# Mutations at the interface of a minibinder and a HIT domain-containing protein

The binder covered a surface of helices and loops on a HIT domain-containing protein from the Parcubacteria group, where aliphatic and aromatic side chains lay among histidines and charged residues. All structures and binding outcomes described here were predicted by computation, and none was measured in an experiment.

Target sequence: MMYNMTRKKKSVNIKNAEIVKREAYVNVLKKITKEGMCPFCEKHLMKHHPNPIIFKGNHWLVTENGWPYEGTKQHFLLIPRKHIESIEQIKAESWSELQRHLRKLQKEYPFAGGTFFIRSGDVKYTGATVQHLHANVVVGKKRNKITDAIRVVIGFKKGPSS

Starting binder sequence: SEEEKKVEIELLLTEDEAKKLEKELKKFLKKMKGVKISFKPKKKKSKKKKPKEKQKYILKATLSKSQVGWFFMFIDQVLQRLGIVEGVSAKLN

A model of the two together, with the target as the first chain:
């Protein structure tokens, strides 16, 4: 409890303004899943996702992100058909299917290089918006004269209660 | 057929950040139908010309229950891309 009422300098400069709290924002992100509003559950995905399903397996759907990270050449999503939230919930046969989808993706949508990642577990730690597990394949543009990187949050240095 | 939901997001933004967010909101609206969005400063603009100073903005949206997750997925991606990781609050009714 290092927060001290006599040390309010950062809050005092915003007089009469309510301090906008990040914790309340993140709690709404988690509430979305708990109240049946998950965008990656198949019912909502099929209803609202603006892109077609590229591959459909027993365990995973593969599609393109509707609003890709700015600057990407391609952004693929691989989404478990069951609502799971962490990588240890992926069964062996599901991992095998994922590997096959990734190979097929490279064959049918070839790219010279890209980044594959999964944010696993509580969004309070990972910076993901959606609790429903999803894998990303992100393909940037070829590096040019001006260094310009795609930036993604993968974690936080300070906890919300500090 | 679904119940409408109201979302309110308070944001602490510079004027430049607010302009960038407004541009991104237009991209969302092109692909997501039936969503009503209002994005405005919470208080009247200061006569002091301090464009790098942060001020409160209110983003309000009315959308169906099934669209709420998509809206927050989009908003959070934009905020993270802009480097806005604090000064954000939300309510969902």
């Amino acid at each position: 409890m290092m927060y001290n009422m006599t040390r309010k300098k950062k809050s005092v400069n915003i007089k009469n303004a309510e301090i906008v709290k990040r914790e309340a924002y993140v709690n709404v992100l988690k509430k979305i899943t708990k109240e049946g509003m998950c965008p990656f559950c198949e019912k909502h995905l099929m209803k609202h996702h603006p892109n077609p399903i590229i591959f459909k397996g027993n365990h995973w759907l593969v599609t393109e992100n509707g609003w890709p990270y700015e600057g990407t050449k391609q952004h693929f999503l691989l989404i478990p058909r069951k609502h799971i939230e962490s990588i240890e919930q992926i069964k062996a046969e599901s991992w095998s299917e994922l590997q096959r989808h990734l190979r097929k993706l490279q064959k049918e949508y070839p790219f010279a290089g890209g980044t594959f990642f999964i944010r696993s577990g509580d969004v309070k730690y990972t910076g993901a918006t959606v609790q429903h597990l999803h894998a990303n394949v992100v393909v940037g543009k070829k590096r040019n004269k001006i260094t310009d990187a795609i930036r993604v949050v993968i974690g936080f240095k300070k906890g919300p209660s500090s | 057929s679904e119940e409408e939901k109201k979302v309110e997001i308070e944001l602490l933004l510079t004027e430049d950040e607010a302009k960038k967010l407004e541009k991104e909101l237009k991209k969302f609206l092109k692909k997501m139908k039936g969503v009503k969005i209002s994005f405005k400063p919470k208080k009247k603009k200061s006569k002091k010309k301090k464009p790098k100073e942060k001020q409160k903005y209110i983003l309000k949206a009315t959308l169906s229950k099934s669209q709420v997750g998509w809206f927050f997925m989009f908003i959070d991606q934009v905020l993270q891309r802009l480097g806005i990781v604090e000064g954000v609050s939300a309510k969902l009714n």

The 93-residue binder met the target mainly through its second helix, which ran past target Tyr25, Ile32, Met37, His48 and Trp67. Its fourth strand lay against target Tyr25 and Val28, and its first helix and first strand added contacts at the edges. Each variant was made from the baseline, the best design up to that point.

## Ser66Leu

Binder Ser66, early in the second helix, rested against target His44 and hydrogen-bonded to His48. Leucine here was predicted to be harmless but no improvement, and was not kept. It touched both histidines, so nonpolar contact may have compensated for the lost hydrogen bond.

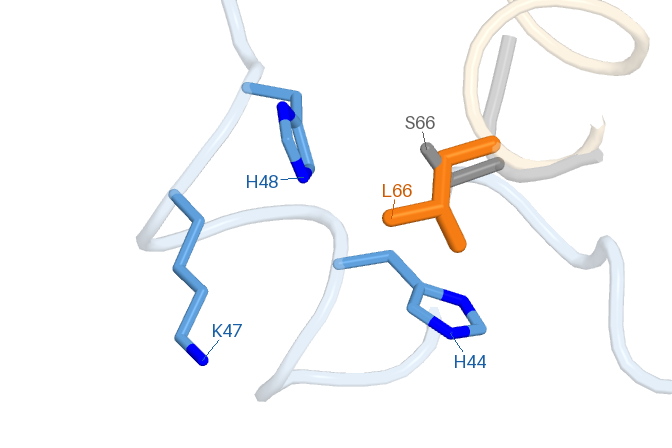
Ser66Leu is shown with the old side chain in gray, the new one in orange, and target His44, Lys47 and His48 in blue. Dashes in these pictures mark polar contacts in a single prediction; the description keeps to bonds found in a majority of the models.

## Glu10Phe and Lys56Phe

Two strand residues became phenylalanine: Glu10, which touched target Val20, and Lys56, which touched target Glu18. The predicted effect was neutral, and the baseline stood. Phe56 reached target Val12, Asn16 and Val20, while Phe10 only grazed the surface, suggesting an exchange of contacts with little net gain.

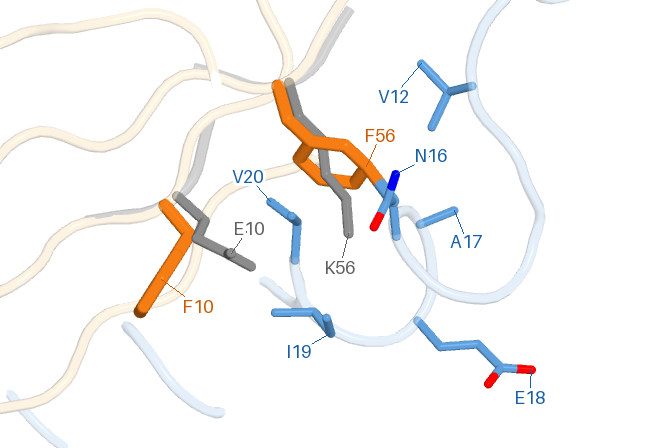
Lys56Phe and Glu10Phe appear beside target Val12 and Asn16 through Val20.

## Gly69Leu

Binder Gly69, in the second helix, made only faint contact with target Ile32, Met37 and Pro39. Leucine was predicted to weaken binding greatly and was discarded. The binder could no longer be placed reliably on the target, plausibly because the helix had lain too close to the surface to admit a large side chain.

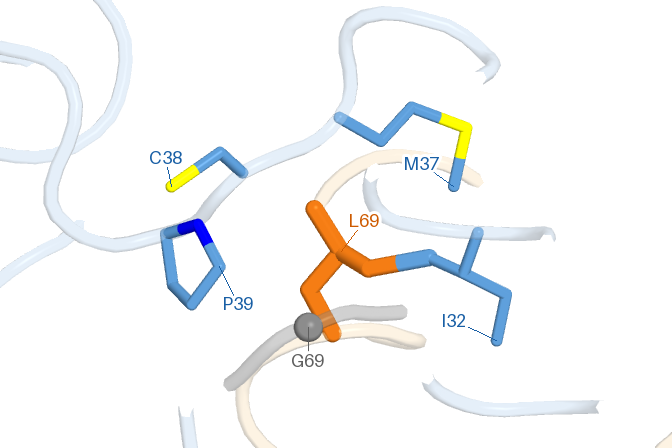
Gly69Leu is shown with target Ile32, Met37, Cys38 and Pro39.

## Phe28Trp and Ser64Ala

Phe28, in the binder's first helix, leaned on target Trp67, and Ser64, in its third strand, brushed target His48. With tryptophan and alanine in their places, the modelled interaction was about as strong, and neither was retained. Trp28 still met target Trp67 and Ala64 had no steady partner, so the larger ring apparently added little.

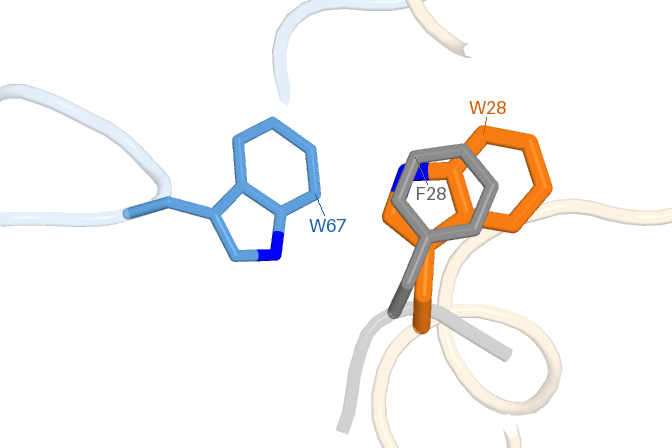
Phe28Trp is drawn next to target Trp67.

## Arg81Gln

Arg81, late in the binder's second helix, formed a salt bridge with target Glu70. Its mutation to glutamine was predicted to strengthen binding, and this variant became the baseline. Gln81 lay against target Tyr69 and hydrogen-bonded to the Glu70 backbone, while binder Gln77 gained a hydrogen bond to the backbone of target Trp67. The shorter amide may have fitted this loop more closely, and exposed salt bridges often contribute little because water competes for both charges.

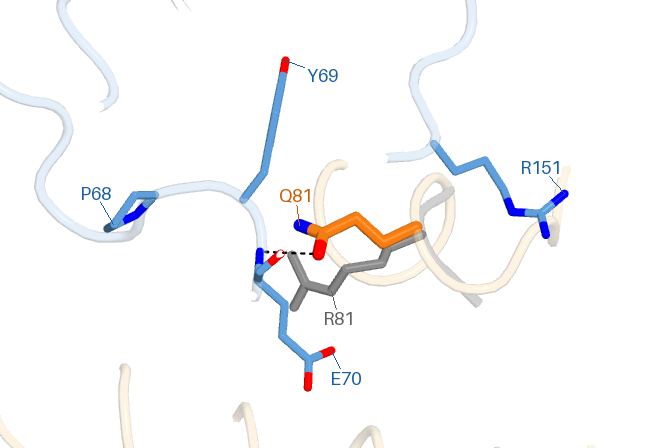
Arg81Gln is shown with target Pro68, Tyr69, Glu70 and Arg151.

## Leu12Ile

Binder Leu12, in the first strand, contacted target Glu18. Isoleucine left predicted binding essentially unchanged and was not adopted. It only skimmed that glutamate, which suggested that this edge contact mattered little.

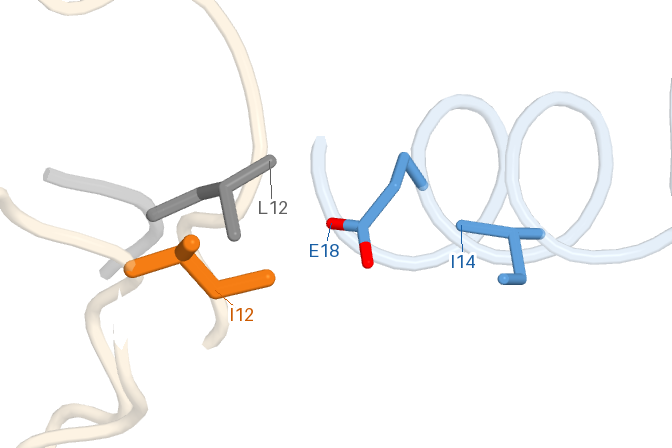
Leu12Ile appears with target Ile14 and Glu18.

## Phe74Trp and Ala90Ser

Binder Phe74 touched target Trp67 from the second helix, and binder Ala90 touched target Tyr25 and Val28 from the fourth strand. Mutating them to tryptophan and serine had a neutral predicted effect, leaving the baseline in place. Trp74 kept the same partner, but Ser90 retained only a light touch on target Val28. The binder shifted, losing some hydrophobic contacts while its Gln81 gained a possibly offsetting hydrogen bond to the backbone of target Arg151.

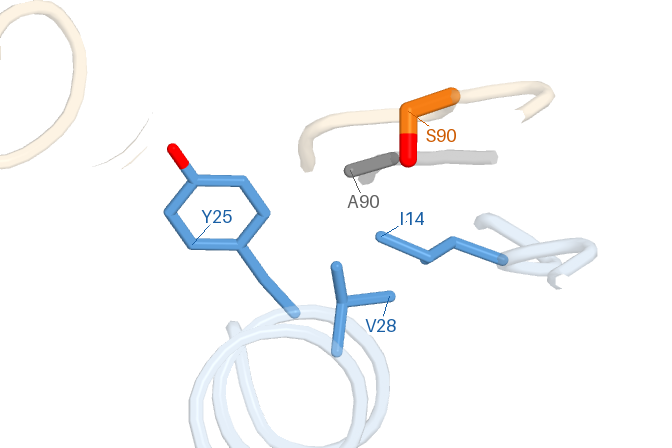
Ala90Ser is shown with target Ile14, Tyr25 and Val28.

## Met73Ile and Gln77Glu

In the binder's second helix, Met73 contacted target Phe40, Trp67 and Val130, while Gln77 touched target Tyr69 and hydrogen-bonded to the Trp67 backbone. With isoleucine and glutamate, the modelled interaction got stronger, and both were carried forward.

Ile73 sat against target Pro39, Phe40 and Val130. Glu77 touched target Trp67 and Tyr69 without the hydrogen bond. The branched, less flexible isoleucine may have suited this hydrophobic patch, although neither mutation was tested alone.

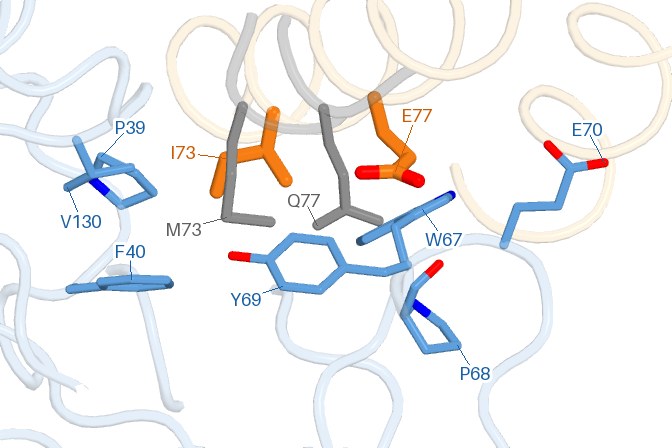
Met73Ile and Gln77Glu are drawn with target Pro39, Phe40, Trp67, Tyr69 and Val130.

## Glu10Leu, Leu29Glu, Trp70Phe and Phe74Met

Binder Trp70 lay among target Pro39, Phe40, Leu45, His48, His49 and Trp67 and hydrogen-bonded to the His44 backbone. Of the other mutated residues, Phe74 touched target Trp67, Glu10 grazed target Lys21, and Leu29 had no steady contact. Together the four mutations were predicted to be helpful, and all entered the baseline.

Phe70 occupied much the same site, against target Pro39, His44, His48, His49 and Trp67. Met74 stayed on target Trp67, Leu10 met target Val20, and Glu29 remained without a partner. Binder Gln80 also regained contact with target Val153 and a hydrogen bond to the Gly127 backbone. Smaller side chains at 70 and 74 may have let the helix settle better, but the gain could not be assigned to any one mutation.

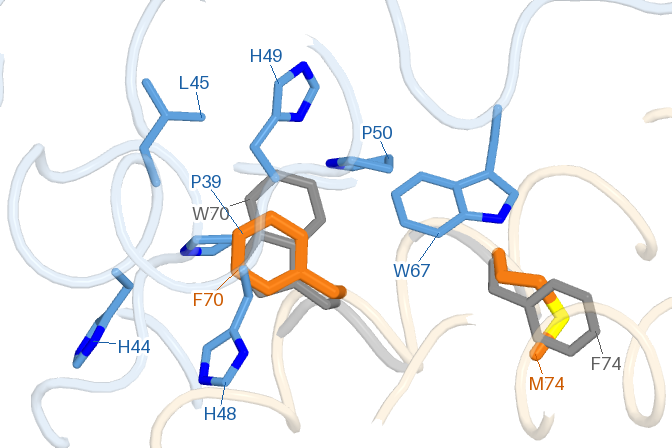
Trp70Phe and Phe74Met appear with target Pro39, His44, His48, His49 and Trp67.

## Lys65Met, Glu77Ala, Glu86Ala and Gly87Lys

Binder Lys65 touched target Met37 and hydrogen-bonded to the Glu35 backbone, and binder Glu77 rested on target Tyr69. In a binder loop, Glu86 brushed target Val20 and Arg22, and Gly87 shared a backbone hydrogen bond with that valine. The predicted effect of mutating all four was strongly negative, and the variant was dropped.

The binder shifted and both hydrogen bonds disappeared. Met65 still touched target Met37, but Ala77 only grazed target Trp67, and the two loop residues made no steady contact. The loop may have needed glycine's backbone freedom, though any of these losses could have contributed.

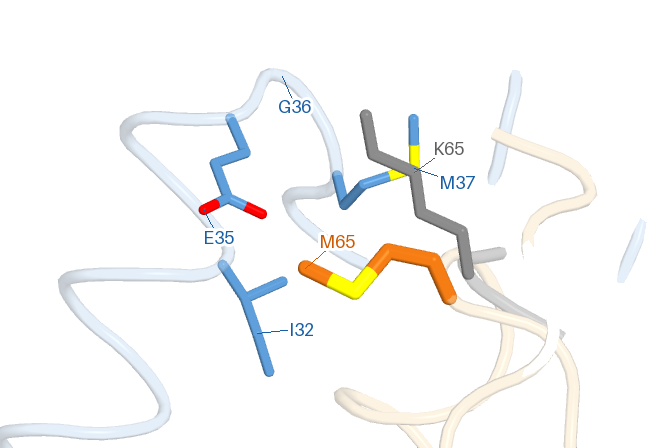
Lys65Met is shown with target Ile32, Glu35, Gly36 and Met37.

## Leu11Met and Lys20Arg

Neither Leu11, in the binder's first strand, nor Lys20, in its first helix, contacted the target steadily. Methionine and arginine were predicted to make little difference and were not kept. Met11 remained out of contact, while Arg20 formed a salt bridge with target Glu70. As with Arg81Gln, pairing with this charge seemed to be worth little.

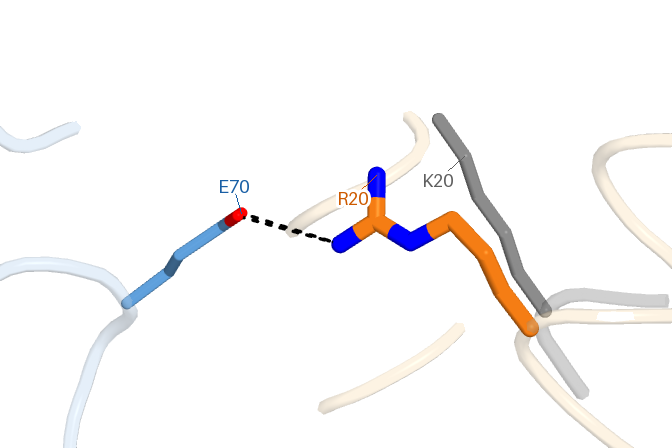
Lys20Arg is drawn beside target Glu70.

## Glu3Pro and Lys56Val

Binder Glu3, near the amino terminus, had no steady partner, and binder Lys56 by now only brushed target Glu18. Predicted binding held level with proline and valine, so the baseline remained. Pro3 made no lasting contact and Val56 skimmed target Asn16, consistent with both positions being peripheral.

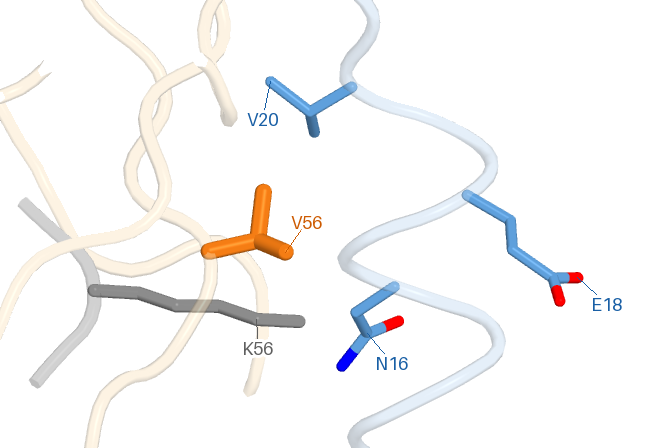
Lys56Val appears with target Asn16, Glu18 and Val20.

## Glu2Asp, Phe72Val, Asp76Asn and Glu86Asp

In the binder's second helix, Phe72 covered target Tyr25, Val28, Leu29 and Ile32, while Asp76 formed a salt bridge with target Arg22 and hydrogen bonds with Tyr25 and Thr129. Binder Glu2 paired with target Lys47, and binder Glu86 grazed target Val20 and Arg22. The four mutations made the modelled interaction much weaker and were discarded.

Val72 reached only target Ile32, and Asn76 held only target Thr129. Binder Ile75 and Leu79 also lost target Tyr25. Asp2 kept its salt bridge and Asp86 stayed marginal, so the missing ring at 72 and charge at 76 were the likelier causes, though their effects were not separated.

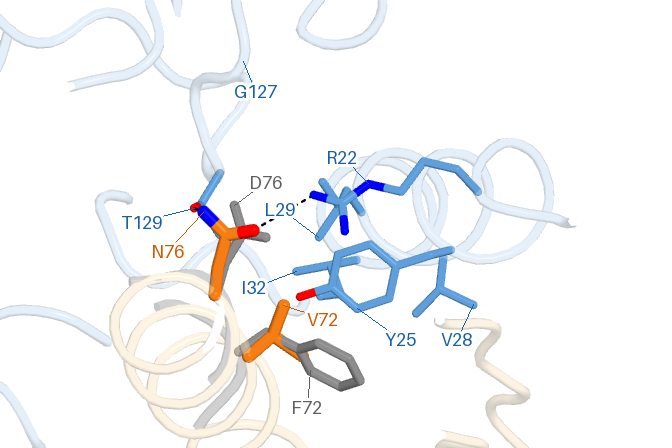
Asp76Asn and Phe72Val are shown with target Arg22, Tyr25, Val28, Leu29, Ile32 and Thr129.

## Gly69Ala

This mutation added a methyl group to binder Gly69, which lightly touched target Ile32, Met37 and Pro39. It was predicted to be very harmful, and glycine was retained. Ala69 pressed on target Pro39, while binder Lys65 lost its hydrogen bond to target Glu35 and binder Lys5 left target Met37. Together with Gly69Leu, this suggested that even a small side chain kept the helix from seating properly.

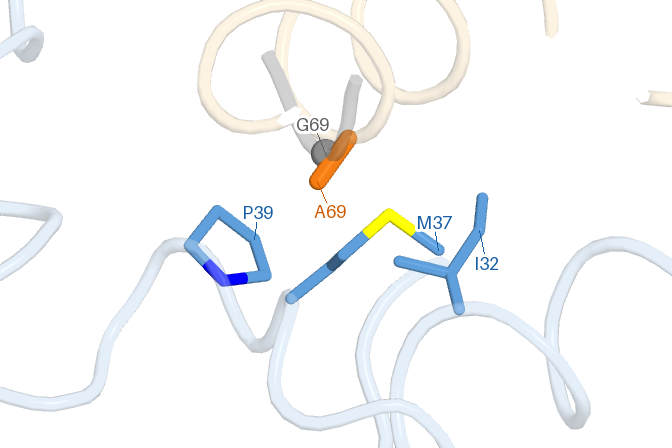
Gly69Ala is drawn with target Ile32, Met37 and Pro39.

## Lys19Glu and Lys91Ser

Lys19, in the binder's first helix, had no steady contact, and Lys91, in its fourth strand, skimmed target Val28. Replacing them with glutamate and serine was predicted to be harmless, without displacing the baseline. Contacts at both positions were unchanged, so neither positive charge appeared important.

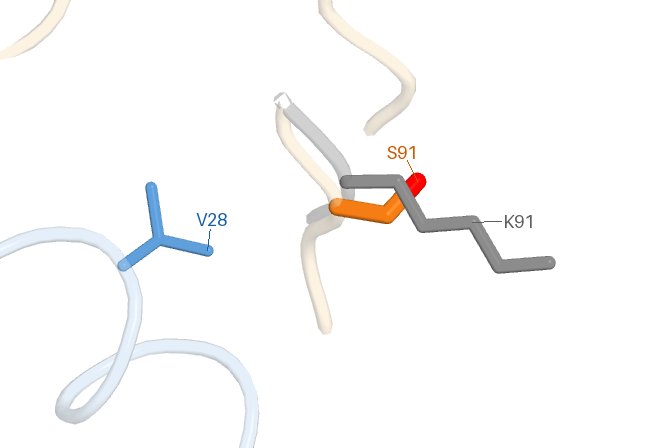
Lys91Ser is shown beside target Val28.

## Ser89Tyr and Ala90Tyr

In the binder's fourth strand, Ser89 lightly touched target Val20, Lys21, Ala24 and Tyr25, and Ala90 sat against target Tyr25 and Val28. Two tyrosines here were predicted to weaken binding and were not adopted. Tyr89 found no steady partner. Tyr90 added target Ala24 to its contacts, but binder Ile75 and Leu79 lost target Tyr25, so the extra bulk may have disturbed the neighbouring helix's fit.

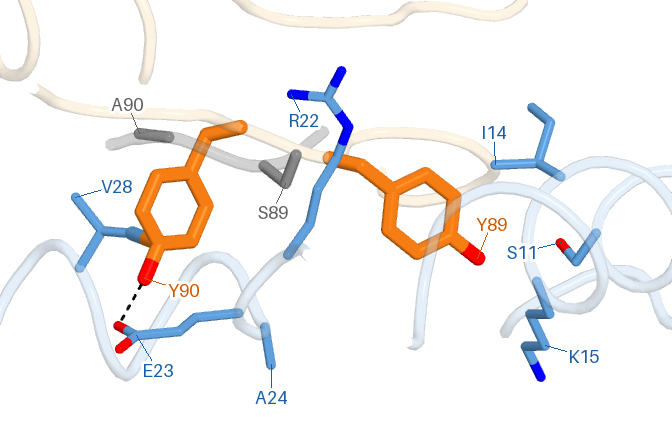
Ala90Tyr and Ser89Tyr appear with target residues including Arg22, Glu23, Ala24 and Val28.

## Ser64Glu and Glu77Gln

Binder Ser64 brushed target His48, and binder Glu77 lay on target Tyr69. Introducing glutamate at 64 and restoring glutamine at 77 had no clear predicted effect, and the baseline stood. Glu64 grazed target Lys47, while Gln77 touched target Trp67 and hydrogen-bonded to the Pro68 backbone. A charge at 77 thus seemed dispensable, hinting without proof that Ile73 had supplied the gain when those two positions changed together.

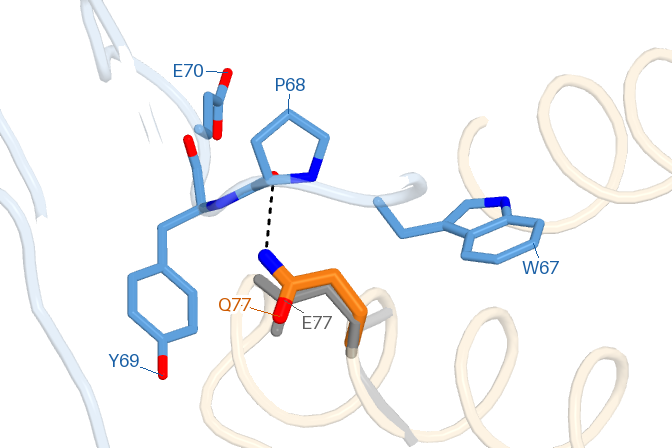
Glu77Gln is shown with target Trp67, Pro68, Tyr69 and Glu70.

## The resulting design and the target's preferences

The best design overall combined Arg81Gln, Met73Ile, Gln77Glu, Glu10Leu, Leu29Glu, Trp70Phe and Phe74Met. It was predicted to bind far better than the starting design, and its interface was modelled with confidence.

Final binder sequence: SEEEKKVEILLLLTEDEAKKLEKELKKFEKKMKGVKISFKPKKKKSKKKKPKEKQKYILKATLSKSQVGFFFIMIDEVLQQLGIVEGVSAKLN

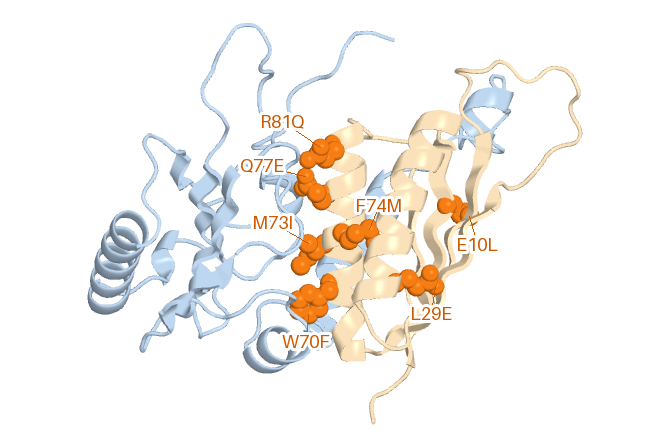
The whole final complex is shown with the target in pale blue, the binder in pale orange, and side chains that differ from the start as orange spheres.

The predictions favored a binder whose second helix carried the interface, with glycine at 69 allowing a close approach to target Pro39. Around it, they favored hydrophobic side chains of suitable size: Phe72 across target Tyr25, Val28, Leu29 and Ile32, Phe70 among the target histidines, Ile73 against target Phe40 and Val130, and Met74 on target Trp67. The preferred polar residues were Asp76, engaging target Arg22, Tyr25 and Thr129, glutamate or glutamine at 77, and glutamine over arginine at 81. Binder Lys65 and Gly87 added hydrogen bonds to the target backbone. Of these preferences, only those at 69 and 81 rested on single mutations.

The predictions argued against a side chain at binder position 69 and against paired bulky rings at 89 and 90. They also disfavored combinations that shrank Phe72 while neutralizing Asp76, or that removed the hydrogen bonds at 65 and 87 while shortening residue 77. Extra aromatic bulk at the edges and a new salt bridge to target Glu70 brought no predicted benefit.